Nanobody variants against a Stenotrophomonas DUF4224 protein

A helix phenylalanine, with a tyrosine and a tryptophan close by, was the most distinctive residue of this site on the target, a DUF4224 domain-containing protein from an unclassified Stenotrophomonas.

Target sequence: MNTPERRKPLDPALLREGLTPEQLKAVETLEYFGWSLRFVRRPLFRDPVPVLYDSTGSKYLVLNADGTLDESQTLKIRP

Starting nanobody sequence: QLQLVESGGGLVQAGGSLRLSCTASGSTNIMGWFRQGPGKEREFVAYIVISDGTTYYADSVKGRFTISRDNAKNTLYLQMNSLKSEDTAVYYCAAARNSPPRLILVWGKGTRVTVSS

Predicted structure:
């Protein structure tokens, strides 16, 4: 909700800044399946929350700090 | 741990069809097919999101290949139609699984598909 900018694309290197090693590995895994890191939520004093979109842009996956999928938020993009 | 076993590879004539199978030994979040042709790097073919059935295909196989699954058998399929010589490759099943404390990627051993003439 409180992102600094609404849906602006970021430099891919900036998107990866500060991600945990486990998150970076999960991003690589999901990129094999054609998902892409599109933005990162950066709440104060917490680990970043990377968000990856599927190849069509219609679905997303959210990563926990340990690089696992947050299944409570995953796939919450419109048809 | 999680194991993926492919089957169904073989020799087939151009224009023909073949169906690959991949049986998973446990739950998965995303499954897909990849392939590696002679002298080439492994490339993406198709995936399916297990929870809702969403599929996606590489441009090179759209309209010719169909990915699907049978939940009762925990088995992923790739139906390959209108095969071309450039489809010759070892086909690998892959799965991403949410396995706290990490997301794991598992690969099968592969099954060879050869498309002749």
């Amino acid at each position: 909700m409180n992102t600094p900018e609404r849906r602006k694309p970021l430099d891919p290197a900036l998107l990866r800044e500060g991600l945990t090693p486990e998150q970076l590995k999960a991003v690589e895994t999901l990129e094999y399946f054609g998902w892409s890191l599109r933005f990162v939520r950066r709440p104060l004093f917490r680990d970043p929350v990377p968000v990856l979109y599927d190849s069509t842009g219609s679905k997303y996956l959210v990563l926990n700090a340990d690089g696992t999928l947050d299944e409570s938020q995953t796939l919450k993009i419109r048809p | 741990q999680l194991q993926l076993v492919e089957s169904g590879g073989g020799l087939v004539q151009a224009g023909g069809s073949l169906r690959l199978s991949c049986t998973a030994s446990g739950s998965t979040n995303i499954m897909g097919w990849f392939r590696q042709g002679p002298g080439k790097e492994r490339e993406f073919v198709a995936y399916i999101v297990i929870s809702d059935g969403t599929t996606y295909y590489a441009d090179s196989v759209k309209g010719r290949f169909t990915i699907s699954r049978d939940n009762a058998k925990n088995t992923l399929y790739l139906q390959m139609n209108s095969l071309k010589s450039e489809d010759t490759a070892v086909y690998y099943c892959a799965a991403a699984r949410n396995s706290p404390p990490r997301l794991i990627l598992v690969w099968g051993k592969g099954t060879r598909v050869t498309v002749s003439s």

All structures and outcomes here came from computational prediction, and none from an assay. Residues are numbered sequentially along each chain, not by an antibody scheme.

In the starting model, binder Ile30, Phe34, Tyr47, Ala94 and Leu105 gathered around that phenylalanine, target Phe33, while binder Asn29, Asn98 and Leu103 lay against target Leu69. Each variant was made from, and compared with, the best design so far, called the baseline. Only improvements were carried forward.

1. Pro101Tyr, in the binder's CDR3 loop, left predicted binding essentially unchanged. The proline had only grazed target Asp66 and Thr68, and the tyrosine made similarly faint contact with Glu22 and Asp66. Some neighboring contacts dropped out, including the hydrogen bond from binder Asn98 to target Glu71, at no evident cost. Proline was retained.

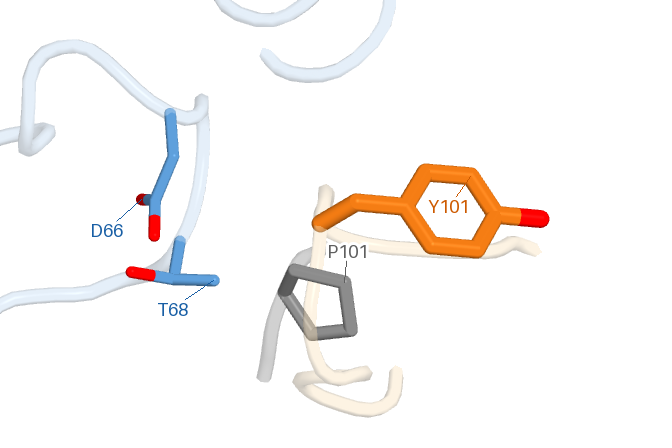
Pro101Tyr near target Asp66 and Thr68, with the old side chain in gray, the new one in orange and target residues in blue. Only one of the repeated predictions is pictured each time, with dashes for its possible hydrogen bonds; the text counts only contacts that most of the models share.

2. Asn29Asp, in CDR1, reduced predicted binding. The asparagine had rested against target Leu69, whereas the variant could not be placed reliably on the target. Aspartate has nearly the same shape, so its negative charge may have been unwelcome beside that leucine and the acidic target Glu71.

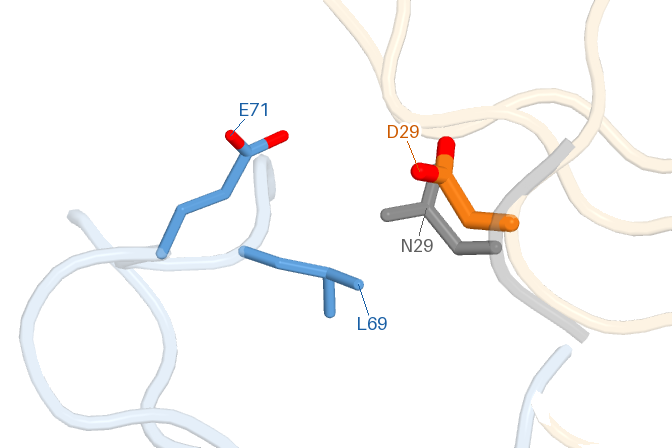
Asn29Asp with target Leu69 and Glu71.

3. With Tyr56Asn, at the far end of the CDR2 loop, the modelled interaction got stronger. The ring had lain on target Ser55 and Thr56, and the asparagine instead hydrogen-bonded to Ser55, perhaps a better match for this polar loop. Binder Phe44 also reached target Phe33, although binder Asp52 lost its salt bridge to target Lys59. This variant became the baseline.

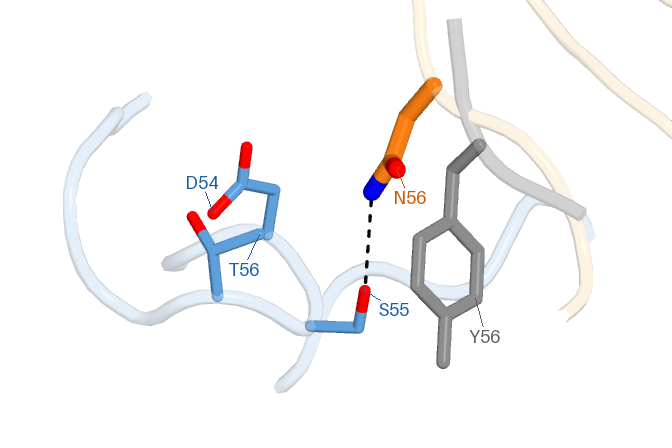
Tyr56Asn beside target Asp54, Ser55 and Thr56.

4. Asn29Ile together with Asn56Tyr gave a far poorer predicted binder. No dependable pose remained to show the fate of the contacts with target Leu69 and Ser55. The second mutation merely restored the starting tyrosine, which had allowed a defined interface, so the branched, nonpolar isoleucine probably did much of the damage.

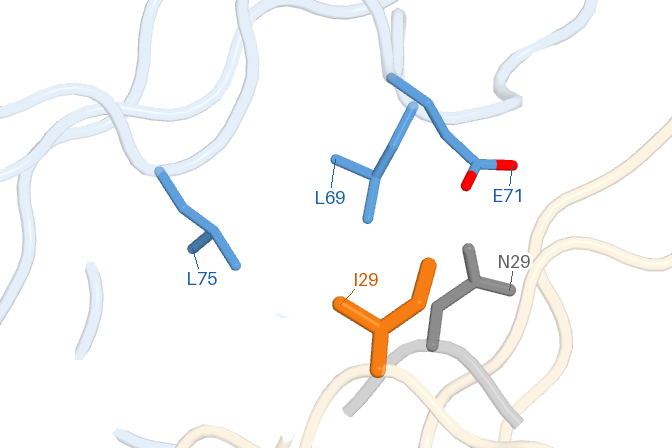
Asn29Ile with target Leu69, Glu71 and Leu75.

5. Ala96Ile, in CDR3, was predicted to stabilize the complex. Alanine had reached only target Phe33, while isoleucine covered Thr29 as well, a turn away on the same helix. The added hydrocarbon plausibly filled spare room there. The salt bridge between binder Asp52 and target Lys59 also returned, and Ile96 was carried forward.

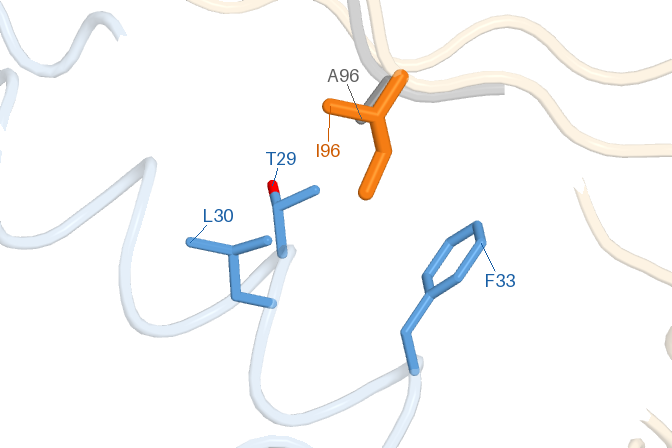
Ala96Ile against target Thr29, Leu30 and Phe33.

6. The CDR3 pair Asn98Thr and Pro101Phe sharply reduced predicted binding. Binder Asn98 had sat against target Thr68 and Leu69, hydrogen-bonding to the Leu69 backbone and to Glu71, but the variant's placement was uncertain. Since position 101 made little contact and had already tolerated an aromatic ring, loss of the asparagine was the likelier cause.

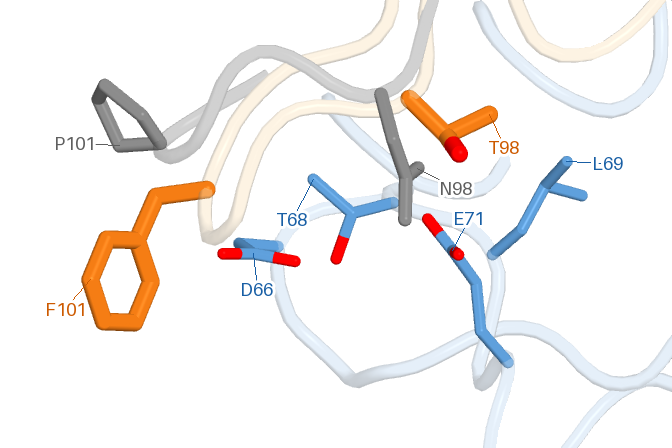
Asn98Thr and Pro101Phe laid onto the earlier design's pose, with target Asp66, Thr68, Leu69 and Glu71.

7. A variant carrying Gly32Phe, at the end of CDR1, and Leu103Ile, in CDR3, was predicted to bind much more weakly. The glycine had just brushed target Phe33, and the leucine had nestled among target Ala26, Leu30 and Leu69. Without a trustworthy structure, added bulk at one position could not be separated from altered branching at the other.

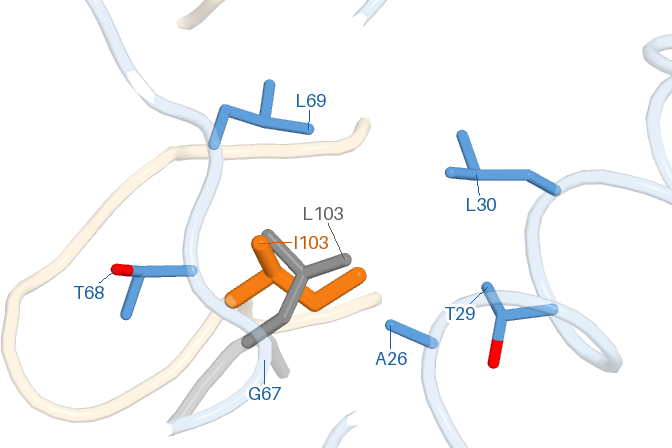
Leu103Ile among target Ala26, Thr29, Leu30 and Leu69.

8. Leu103Val on its own made the modelled interaction much weaker. Valine still touched target Ala26 but fell short of Leu30 and Leu69. Being hydrophobic was apparently not enough, and the side chain seemed to need leucine's length to span the target's helix and the adjacent loop.

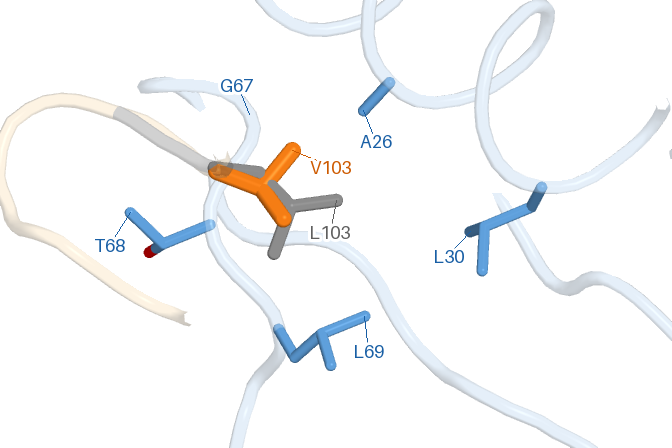
Leu103Val with target Ala26, Leu30 and Leu69.

9. Combining Ile96Leu with Leu103Tyr was predicted to destabilize the complex severely. Both original residues had leaned on the target helix, Ile96 at Thr29 and Phe33, and Leu103 at Ala26 and Leu30. The variant found no convincing arrangement. Tyrosine may have been too large for the leucine's niche, though neither mutation was tested alone.

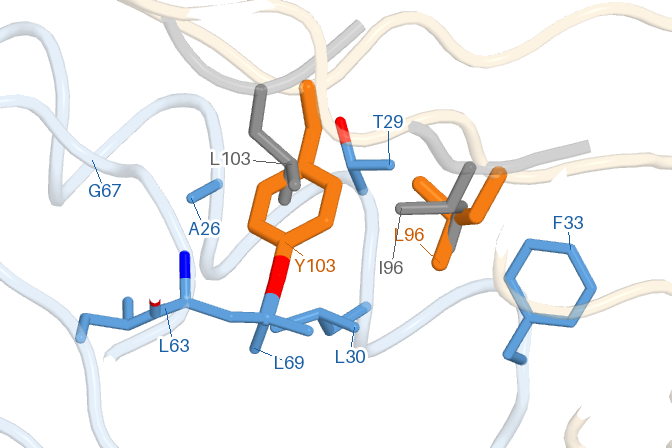
Leu103Tyr and Ile96Leu with target Ala26, Thr29, Leu30, Phe33 and Leu69.

10. Predicted binding fell steeply with Met31Phe, in CDR1, plus Leu103Asp. The methionine had made only marginal contact with target Phe33, and the variant's own contacts could not be assigned. Putting a carboxylate where leucine had met target Ala26, Leu30 and Leu69 would be costly, but the new phenylalanine may also have contributed.

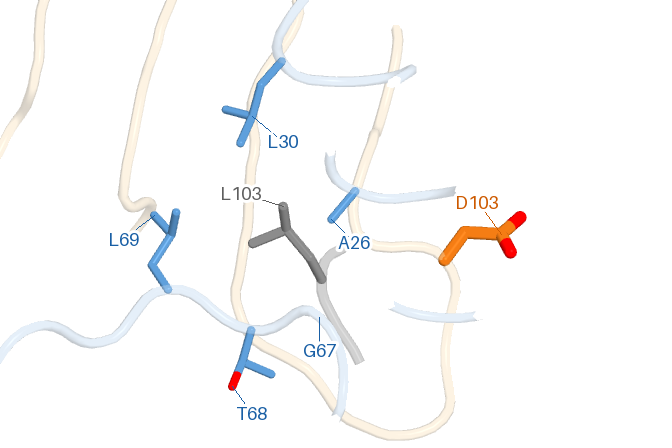
Leu103Asp superimposed on the earlier design's pose, near target Ala26, Leu30 and Leu69.

11. Gly32Leu produced a much poorer predicted binder. Leucine pressed on target Phe33, which glycine had hardly reached, but binder Ile30, Phe44 and Tyr47 all lost contact with that ring. New contacts from binder Trp107 to Phe33 and from Tyr47 to target Asp54 did not compensate. Glycine probably left the space in which the target's ring sat.

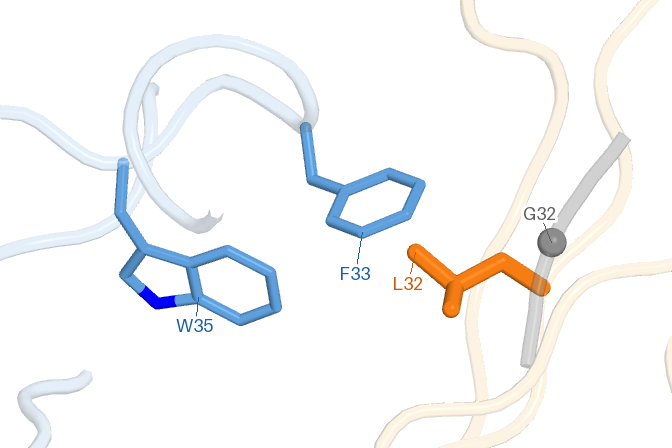
Gly32Leu next to target Phe33 and Trp35.

12. Asn98Phe greatly weakened the modelled interaction. No reliable pose emerged, and a phenyl ring could not have supplied an amide's hydrogen bonds to the target's Leu69 backbone and Glu71. Along with the earlier threonine variant, this suggested that the position needed both the polarity and the reach of asparagine.

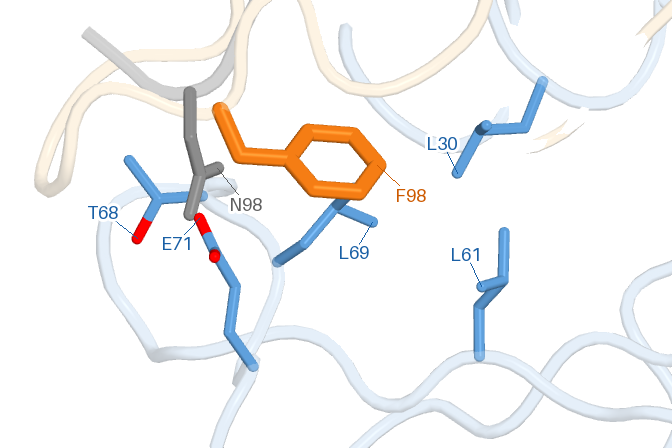
Asn98Phe laid onto the earlier design's pose, with target Leu30, Leu61, Thr68, Leu69 and Glu71.

13. Val49Arg, in CDR2, and Pro101Gly together improved predicted binding. Valine had only skimmed target Trp35, whereas arginine hydrogen-bonded to the backbone of target Tyr60, lay along Leu61 and formed a salt bridge with Glu71. Binder Ser51 replaced Asn98 as a hydrogen-bond partner of Glu71, and binder Asp52 lost its salt bridge. Glycine stayed as peripheral as proline, so the contacts pointed to arginine without isolating its effect. Both mutations entered the baseline.

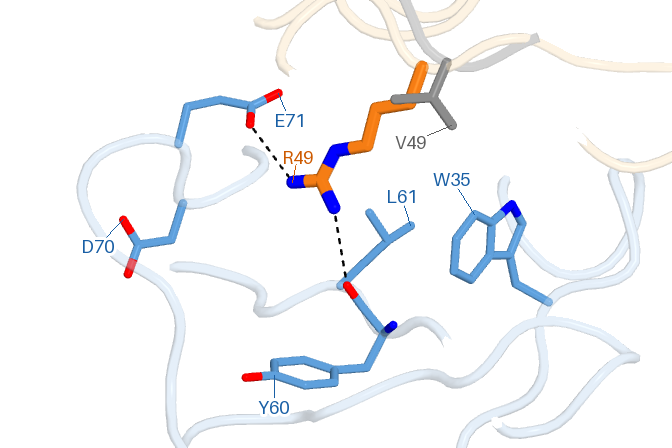
Val49Arg with target Trp35, Tyr60, Leu61 and Glu71.

14. Arg49Lys with Ile96Asn was predicted to bind far more weakly. The complex could not be modelled with confidence, and either mutation could have been responsible. Lysine kept the charge but lacked arginine's broad hydrogen-bonding group for target Tyr60 and Glu71, while asparagine put a polar amide where isoleucine had covered target Thr29 and Phe33.

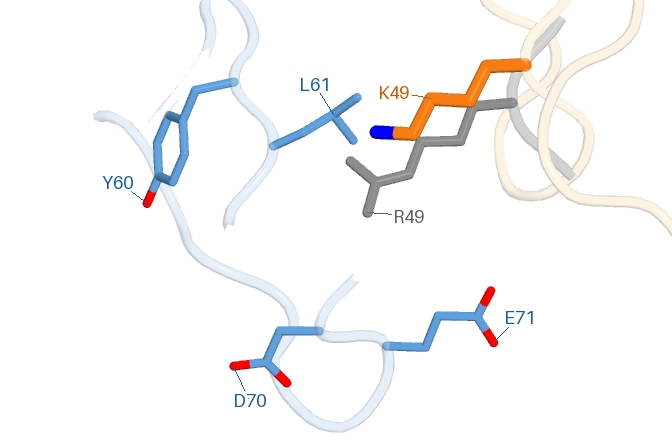
Arg49Lys near target Tyr60, Leu61, Asp70 and Glu71.

15. Tyr47Met and Asn56Lys, on either flank of the CDR2 loop, yielded a better predicted binder. Tyrosine had touched target Trp35 and hydrogen-bonded to Asp54, whereas methionine fitted against both Phe33 and Trp35. Lysine traded the hydrogen bond to target Ser55 for contact with Gly34. Binder Ile30, Arg49 and Thr54 also closed around Trp35, though Arg49 let go of target Leu61 and Glu71. Better enclosure of the tryptophan may explain the gain, and the mutations were kept as a pair.

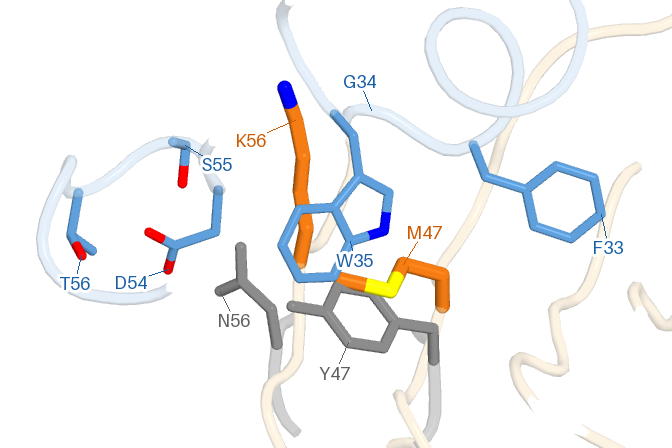
Tyr47Met and Asn56Lys with target Phe33, Gly34, Trp35, Asp54 and Ser55.

16. The reversion Arg49Val lowered predicted binding. Valine still met target Trp35 but lost the hydrogen bond to the Tyr60 backbone. Binder Ile30 and Thr54 came away from Trp35, and Met47 from target Phe33, and new polar contacts to target Lys59 and Ser55 did not make up for it. This single change supported a contribution from arginine even without its salt bridge.

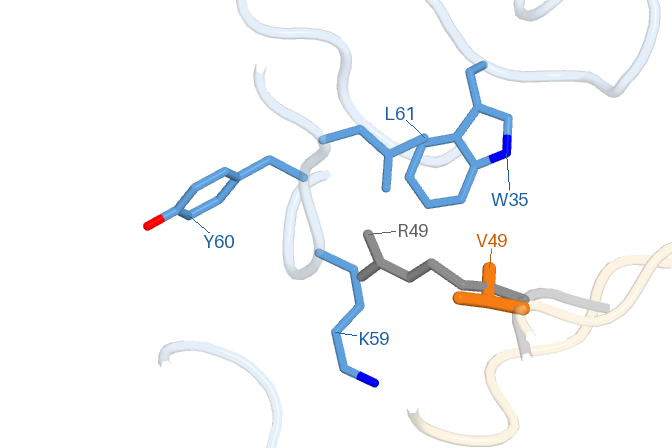
Arg49Val with target Trp35, Lys59, Tyr60 and Leu61.

17. Ile96Tyr was predicted to destabilize the complex greatly. Isoleucine had fitted against target Thr29 and Phe33, while the tyrosine variant had no well-defined position on the target. A space that accepted alanine and suited isoleucine was probably too tight for an aromatic ring.

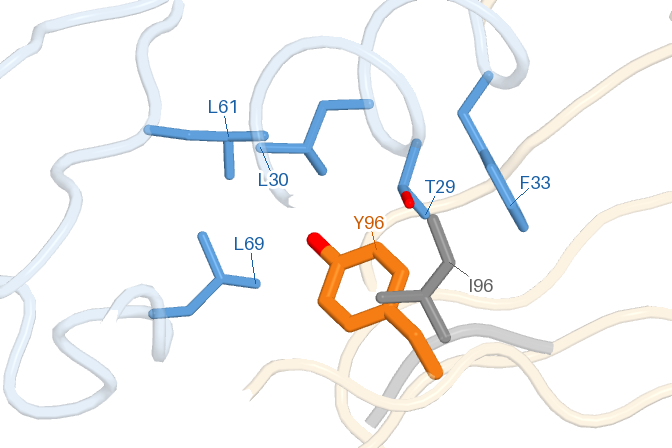
Ile96Tyr among target Thr29, Leu30, Phe33, Leu61 and Leu69.

The best design overall was variant 15, which differed from the start by Tyr47Met, Val49Arg, Tyr56Lys, Ala96Ile and Pro101Gly. It was a far better predicted binder than the starting nanobody, with a confidently modelled interface.

Final sequence: QLQLVESGGGLVQAGGSLRLSCTASGSTNIMGWFRQGPGKEREFVAMIRISDGTTKYADSVKGRFTISRDNAKNTLYLQMNSLKSEDTAVYYCAAIRNSPGRLILVWGKGTRVTVSS

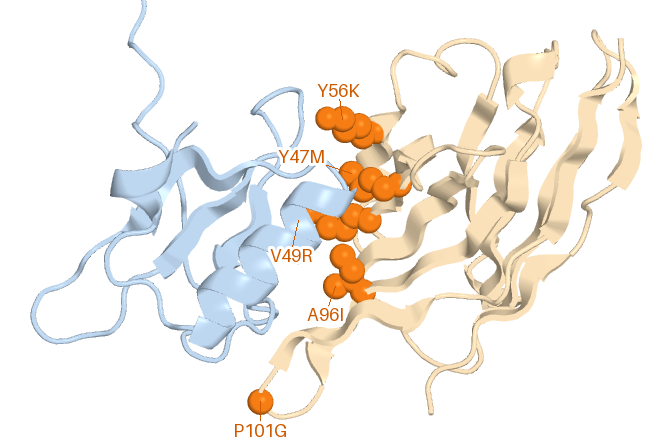
The whole final complex, with the target in pale blue, the binder in pale orange and side chains that differ from the start as orange spheres.

The predictions favored a binder that enclosed target Phe33 and Trp35 in largely nonpolar side chains, here binder Ile30, Phe34, Phe44, Met47, Ile96 and Leu105, with Gly32 apparently leaving room for the phenyl ring. They preferred isoleucine at binder position 96, and leucine at 103 to span target Ala26, Leu30 and Leu69. The favored polar residues were binder Asn29 and Asn98 beside target Leu69 and Glu71, and Arg49 reaching the backbone of target Tyr60. Binder position 101 was permissive, and position 56 did well with asparagine or, alongside Met47, lysine. The changes to avoid, by these predictions, were bulk at binder position 32, aromatic rings at 96 or 98, shorter side chains at 49 or 103, and a negative charge at 29.